# Nanobody mutants at the interface with deoxyguanosine triphosphohydrolase inhibitor

## Sequences and binding site

Target, deoxyguanosine triphosphohydrolase inhibitor: MGRLYSGNLAAYKSALEGLEVLGCNVKITHEVVTERRVRAINIEVSMMTSGDMMGKESFMHYDDDVLFNTCTAWMRGLAEAISSWK

Starting binder, a 123-residue nanobody (VHH): EVQLLESGGGEVQPGGSLRLSCAASGFTISSNPVSWYRQAPGKQREWVSTILRDGEALYAESVKGRFTISRDNAKNTLYLQMSSLRAEDTAVYYCAKLGYPPGPRRRGFLYYWGQGTLVTVKP

The site centred on a helical stretch near the target's C terminus, which presented charged R76 and E80 alongside nonpolar A73, W74, A81 and I82. Target strand residues, including M54 and E57, and the loop residues D52 and W85 extended this surface. The nanobody met it with its framework and all three complementarity-determining regions (CDRs). Residues are numbered sequentially along each chain, not by an antibody convention.

All structures and binding effects described here were computed, and none was measured. Each mutant was compared with the parent sequence, meaning the best design available at that point.

## CDR2 and neighbouring loops along the target helix

The first mutant combined L52F and L58F in CDR2 with F109P in CDR3. Binder L52 had rested against target E80, L58 against A73 and R76, and F109 against M54, I82 and W85. In the calculations, the combination appeared to compromise binding severely. The mutant could not be placed reliably on the target, so its contacts were unknown. Proline may have removed useful aromatic packing, or the new phenylalanines may have crowded the helix, but these effects could not be separated.

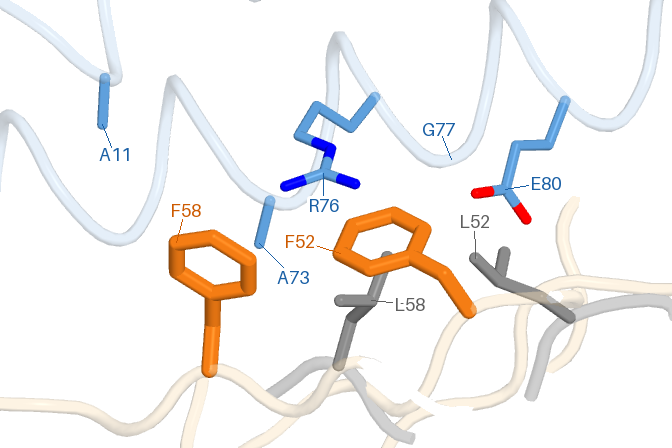
Binder mutations L52F and L58F near target A73, R76, G77 and E80, with old side chains in gray, new ones in orange and target residues in blue. In every panel, a dashed line is a polar contact in that particular model; a bond that most other predictions lack is treated as absent in the text.

R53Y replaced a CDR2 arginine that formed a salt bridge and a backbone hydrogen bond with target E80 and lay against both E80 and S84. For this mutant, the predicted strength of binding shrank greatly. No dependable bound arrangement emerged. Tyrosine has no positive charge, so loss of the ion pair was a likely contributor.

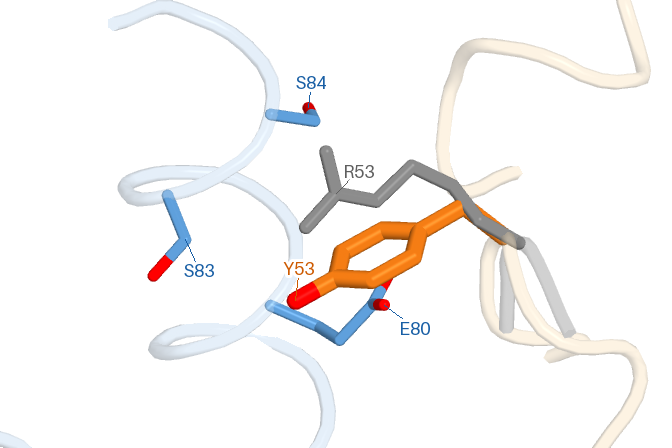
R53Y laid onto the pose of the parent sequence, with target E80, S83 and S84.

E56F altered the CDR2 glutamate that formed a salt bridge with target R76. Benchmarked against the parent sequence, the mutant ranked far lower for predicted binding. Its position on the target was uncertain. A phenyl ring can stack on arginine, but here it presumably could not substitute for a complementary negative charge.

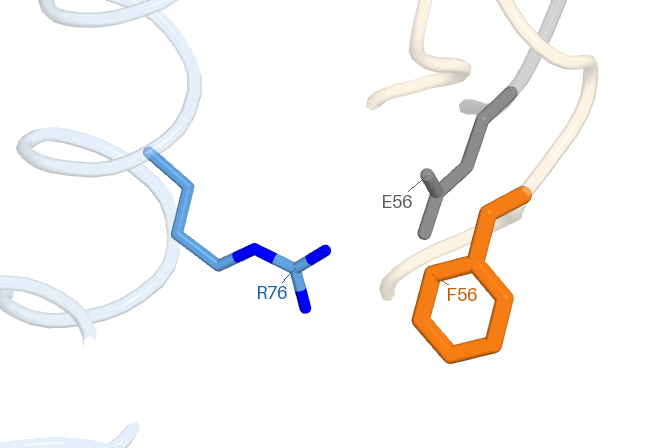
E56F beside target R76.

S31H, L52R and G108M together changed all three CDRs. Binder S31 had only grazed target S84, L52 had leaned on E80, and G108 had made a backbone hydrogen bond to D52. Under these mutations, modelled binding to the target was much worse. With no reliable complex to inspect, the cause remained open. Each replacement added bulk, and losing glycine could also have restricted the CDR3 backbone.

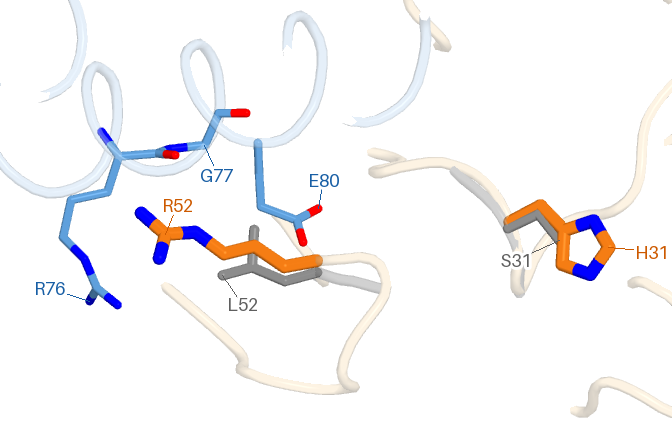
L52R and S31H superimposed on the pose of the parent sequence, with target R76, G77 and E80.

L52R was then made alone, again replacing the leucine beside target E80. In the model, binding moved sharply downward relative to the parent sequence, and no trustworthy contacts could be assigned. This mutation was thus sufficient for a large predicted loss, although that did not show S31H or G108M to be harmless. Arginine might seem a natural partner for E80, but its length, or repulsion from target R76 and binder R53, may have outweighed any attraction. The starting design remained the parent sequence.

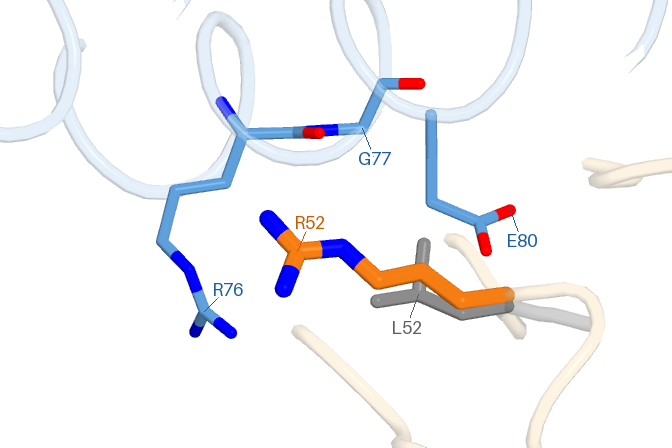
L52R laid onto the pose of the parent sequence, with target R76, G77 and E80.

## The CDR3 base near target M54

Y111W enlarged a CDR3 tyrosine that made only marginal contact with target W74. Introduced into this binder, it was a predicted improvement for binding. W111 formed a hydrogen bond to the backbone of target M54. Elsewhere, binder L98 gained packing against target I82, while binder E61 lost its packing against N69. The indole NH probably reached a backbone acceptor that the tyrosine hydroxyl was poorly placed to use. Y111W was carried forward into the parent sequence.

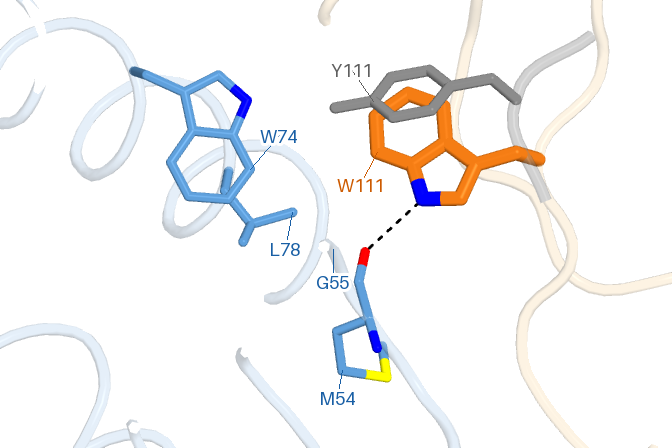
Y111W among target M54, G55, W74 and L78.

The next mutant joined P33A and R107P with the reversion W111Y. Binder P33 in CDR1 had sat against target E80 and A81, R107 had lacked a stable partner, and W111 had bonded to the M54 backbone. According to the prediction, this set appeared to weaken binding. A33 retained only A81, P107 brushed D52, and Y111 lay loosely by M54, G55 and L78 without the hydrogen bond. Binder F109 also lost packing against target M54 and W85. New contacts, from binder R53 to target S83 and from binder L110 to target M53 and M54, evidently did not compensate. The reversion plausibly contributed, but its share was not isolated.

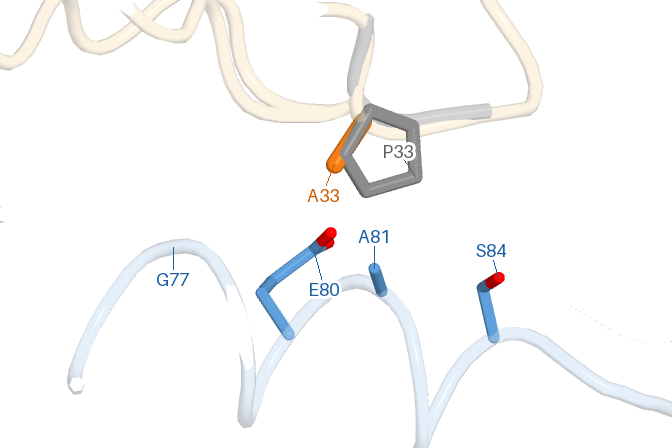
P33A with target G77, E80, A81 and S84.

## Binder positions facing target E80

R53W put tryptophan in place of the arginine that paired with target E80 and touched S84. Computed binding strength fell steeply for this mutant. No well-defined complex was obtained. As with tyrosine, a flexible cation had given way to a large neutral ring, which probably fitted poorly and could not pair with the carboxylate's charge.

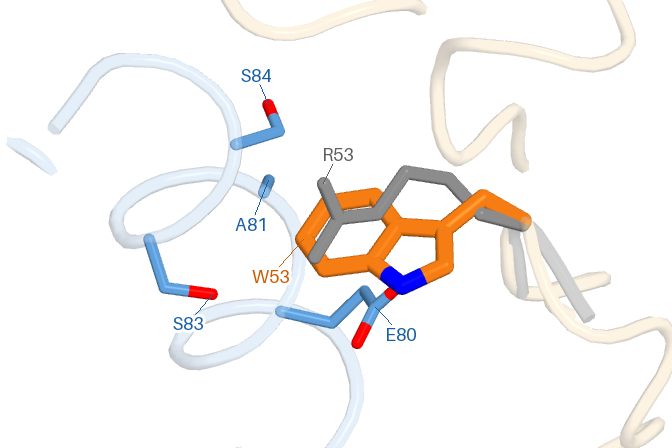
R53W superimposed on the pose of the parent sequence, with target E80, A81, S83 and S84.

R53A instead cut the same side chain, the partner of target E80 and S84, back to a methyl group. Compared with the parent sequence, the mutant ranked lower for modelled binding. A53 made only glancing contact with E80. Because alanine was unlikely to cause crowding, the result suggested that the arginine's own interactions were valuable.

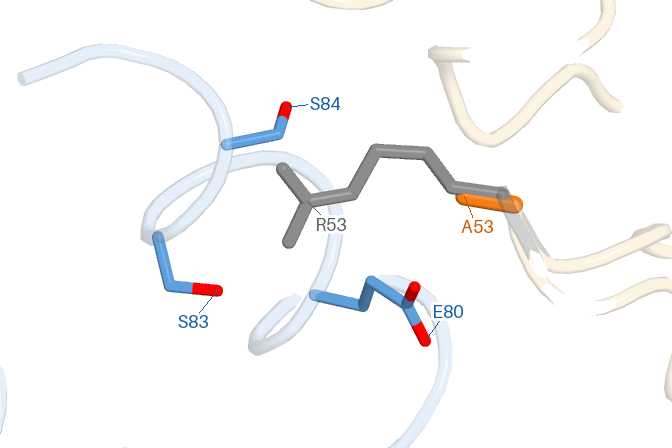
R53A beside target E80, S83 and S84.

R53H placed a small polar ring at the site of the salt bridge to target E80. Under this mutation, binding was expected to be worse. H53 kept the backbone hydrogen bond and packing with E80 and made a further hydrogen bond to it, but the salt bridge and S84 contact were gone. Binder D54 also came close to the like-charged E80. Hydrogen bonding by a mostly neutral histidine apparently could not replace the ion pair.

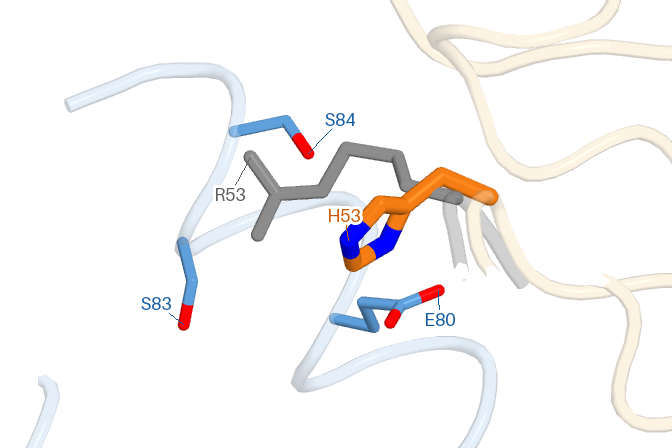
R53H beside target E80, S83 and S84.

P33H changed the compact CDR1 proline seated against target E80 and A81. Relative to the parent sequence, predicted binding moved far downward. The mutant's placement was too uncertain to yield contacts. A small helix residue such as A81 allows close approach, so there may have been little room for an imidazole ring. Removing proline's backbone constraint could also have mattered.

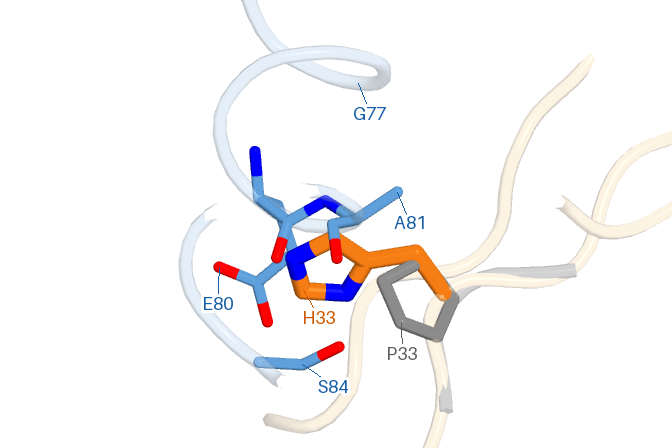
P33H laid onto the pose of the parent sequence, with target G77, E80, A81 and S84.

R53Y was made again, now in the presence of W111, replacing the arginine engaged with target E80 and S84. In this binder, it was a major setback for computed binding. This time contacts could be assigned, and Y53 rested on E80 without the salt bridge, backbone hydrogen bond or S84 packing. Every replacement tried at position 53 had removed the charge and fared worse, and the greater losses with tyrosine and tryptophan suggested an added penalty for large rings. The parent sequence still carried only Y111W.

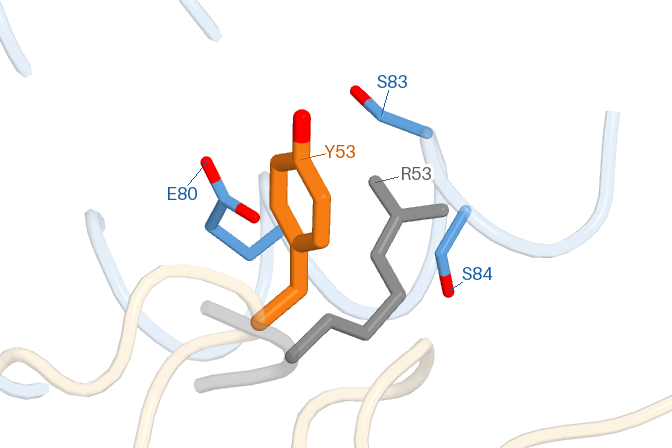
R53Y beside target E80, S83 and S84.

## CDR3 and the surface around target W85

F109M exchanged the CDR3 ring that lay against target M54 and W85 in the parent sequence for a flexible thioether. In the calculations, the mutation appeared to be about neutral for binding. M109 contacted target M54 and I82, and binder R53 lost its packing against S84. One nonpolar contact seemed to have been traded for another, implying that an aromatic ring was not essential here. The mutation was not retained.

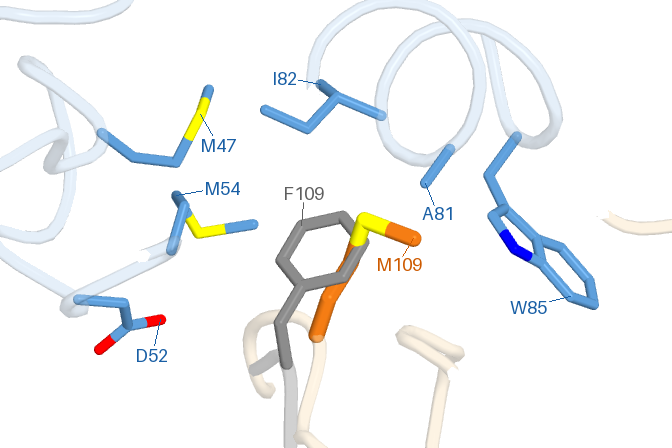
F109M among target M47, D52, M54, A81, I82 and W85.

G99I added a branched side chain at a CDR3 glycine that only skimmed target W85. For this mutant, the predicted strength of binding grew. I99 itself still had little contact with W85, so direct packing did not explain the gain. Binder L98, however, acquired a backbone hydrogen bond to target W85, binder W47 packed against target F59, and binder R53 hydrogen-bonded to target S83. Isoleucine may have acted indirectly by limiting the loop's conformations. G99I joined Y111W in the parent sequence.

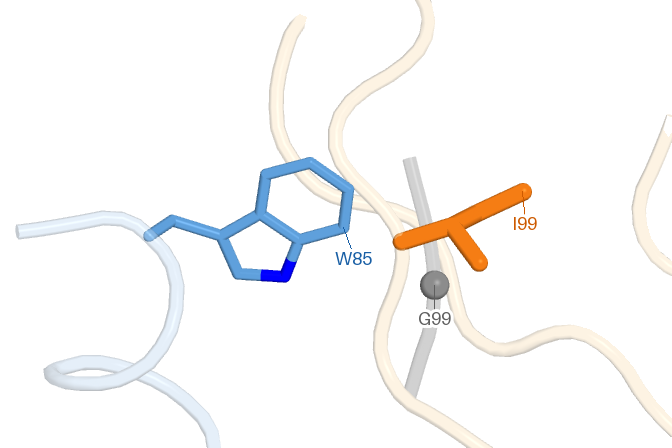
G99I next to target W85.

Another mutant combined the reversions I99G and W111Y with G103S. Binder I99 had lightly touched target W85, G103 had made no persistent contact, and W111 had bonded to the M54 backbone while resting on L78. Set against the parent sequence, the mutant ranked lower for predicted binding and was not kept. G99 made a backbone hydrogen bond to W85, S103 found no steady partner, and Y111 merely brushed M54, W74 and L78. Other contacts shifted both ways: binder W47 and E61 gained target T70, for example, while W47 lost F59 and binder L98 lost M54. Undoing two favorable mutations was the simplest explanation, with the effect of G103S unresolved.

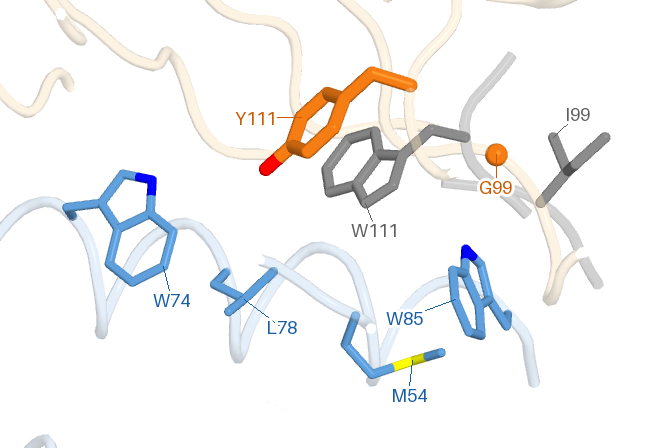
W111Y and I99G with target M54, W74, L78 and W85.

P101S, P102S and F109W were introduced together in CDR3. Neither proline had consistently touched the target, whereas F109 in this parent sequence lay against target M47, M54 and W85 and made a backbone hydrogen bond to D52. Under these mutations, modelled binding to the target was better. W109 preserved those contacts and added packing against D52 and I82, while the serines made no lasting contact. The hydrogen bonds from binder R53 to target S83 and from binder L98 to target W85 were lost. The larger indole may have covered the nonpolar patch more fully, although removing the prolines could also have helped the loop settle. All three mutations were carried forward.

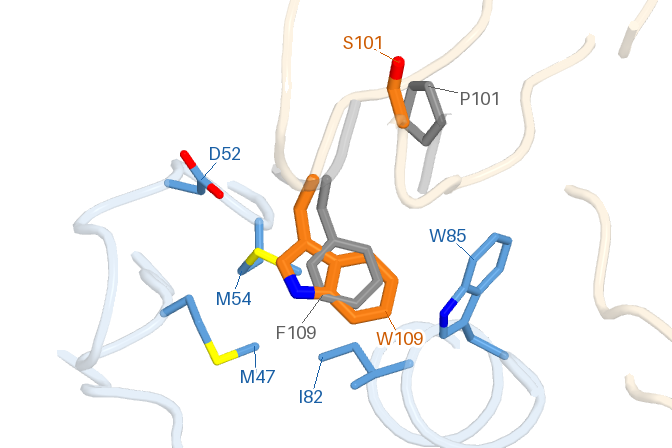
F109W and P101S with target M47, D52, M54, I82 and W85.

## The interface as a whole

The best design overall carried G99I, P101S, P102S, F109W and Y111W. It ranked far above the starting nanobody for predicted binding, and its interface was modelled with confidence.

Final sequence: EVQLLESGGGEVQPGGSLRLSCAASGFTISSNPVSWYRQAPGKQREWVSTILRDGEALYAESVKGRFTISRDNAKNTLYLQMSSLRAEDTAVYYCAKLIYSSGPRRRGWLWYWGQGTLVTVKP

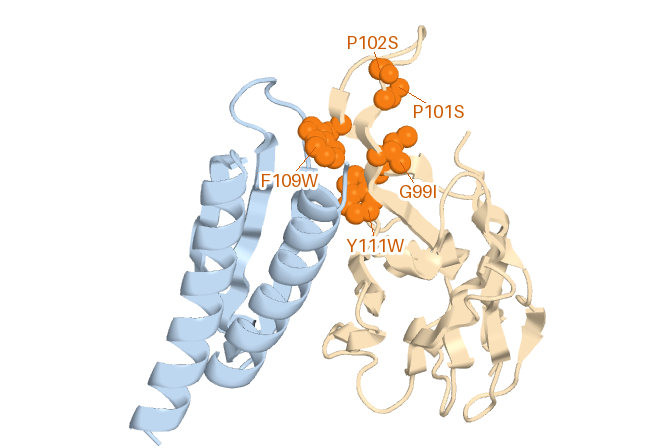
The whole final complex, with the target in pale blue, the binder in pale orange and side chains differing from the start as orange spheres.

Along the target helix, the predictions favored complementary charges, with binder R53 opposite target E80 and binder E56 opposite target R76. Modestly sized nonpolar residues accompanied them, with binder P33 against E80 and A81, L52 against E80, and L58 against A73. Binder Y37 and W47 on target W74, L98 on M54, A81 and I82, Y100 on W85, and R106 paired with D52 also supported the final interface, although these positions were never varied.

In CDR3, the predictions favored tryptophan at 111 to reach the target M54 backbone, isoleucine over glycine at 99, and a substantial hydrophobic side chain at 109 for the patch formed by target M47, M54, I82 and W85. Methionine roughly matched phenylalanine there, and tryptophan ranked higher when accompanied by serines at 101 and 102. The changes to avoid were removal of either CDR2 salt bridge, especially with a large aromatic residue, arginine at binder position 52, and histidine at position 33.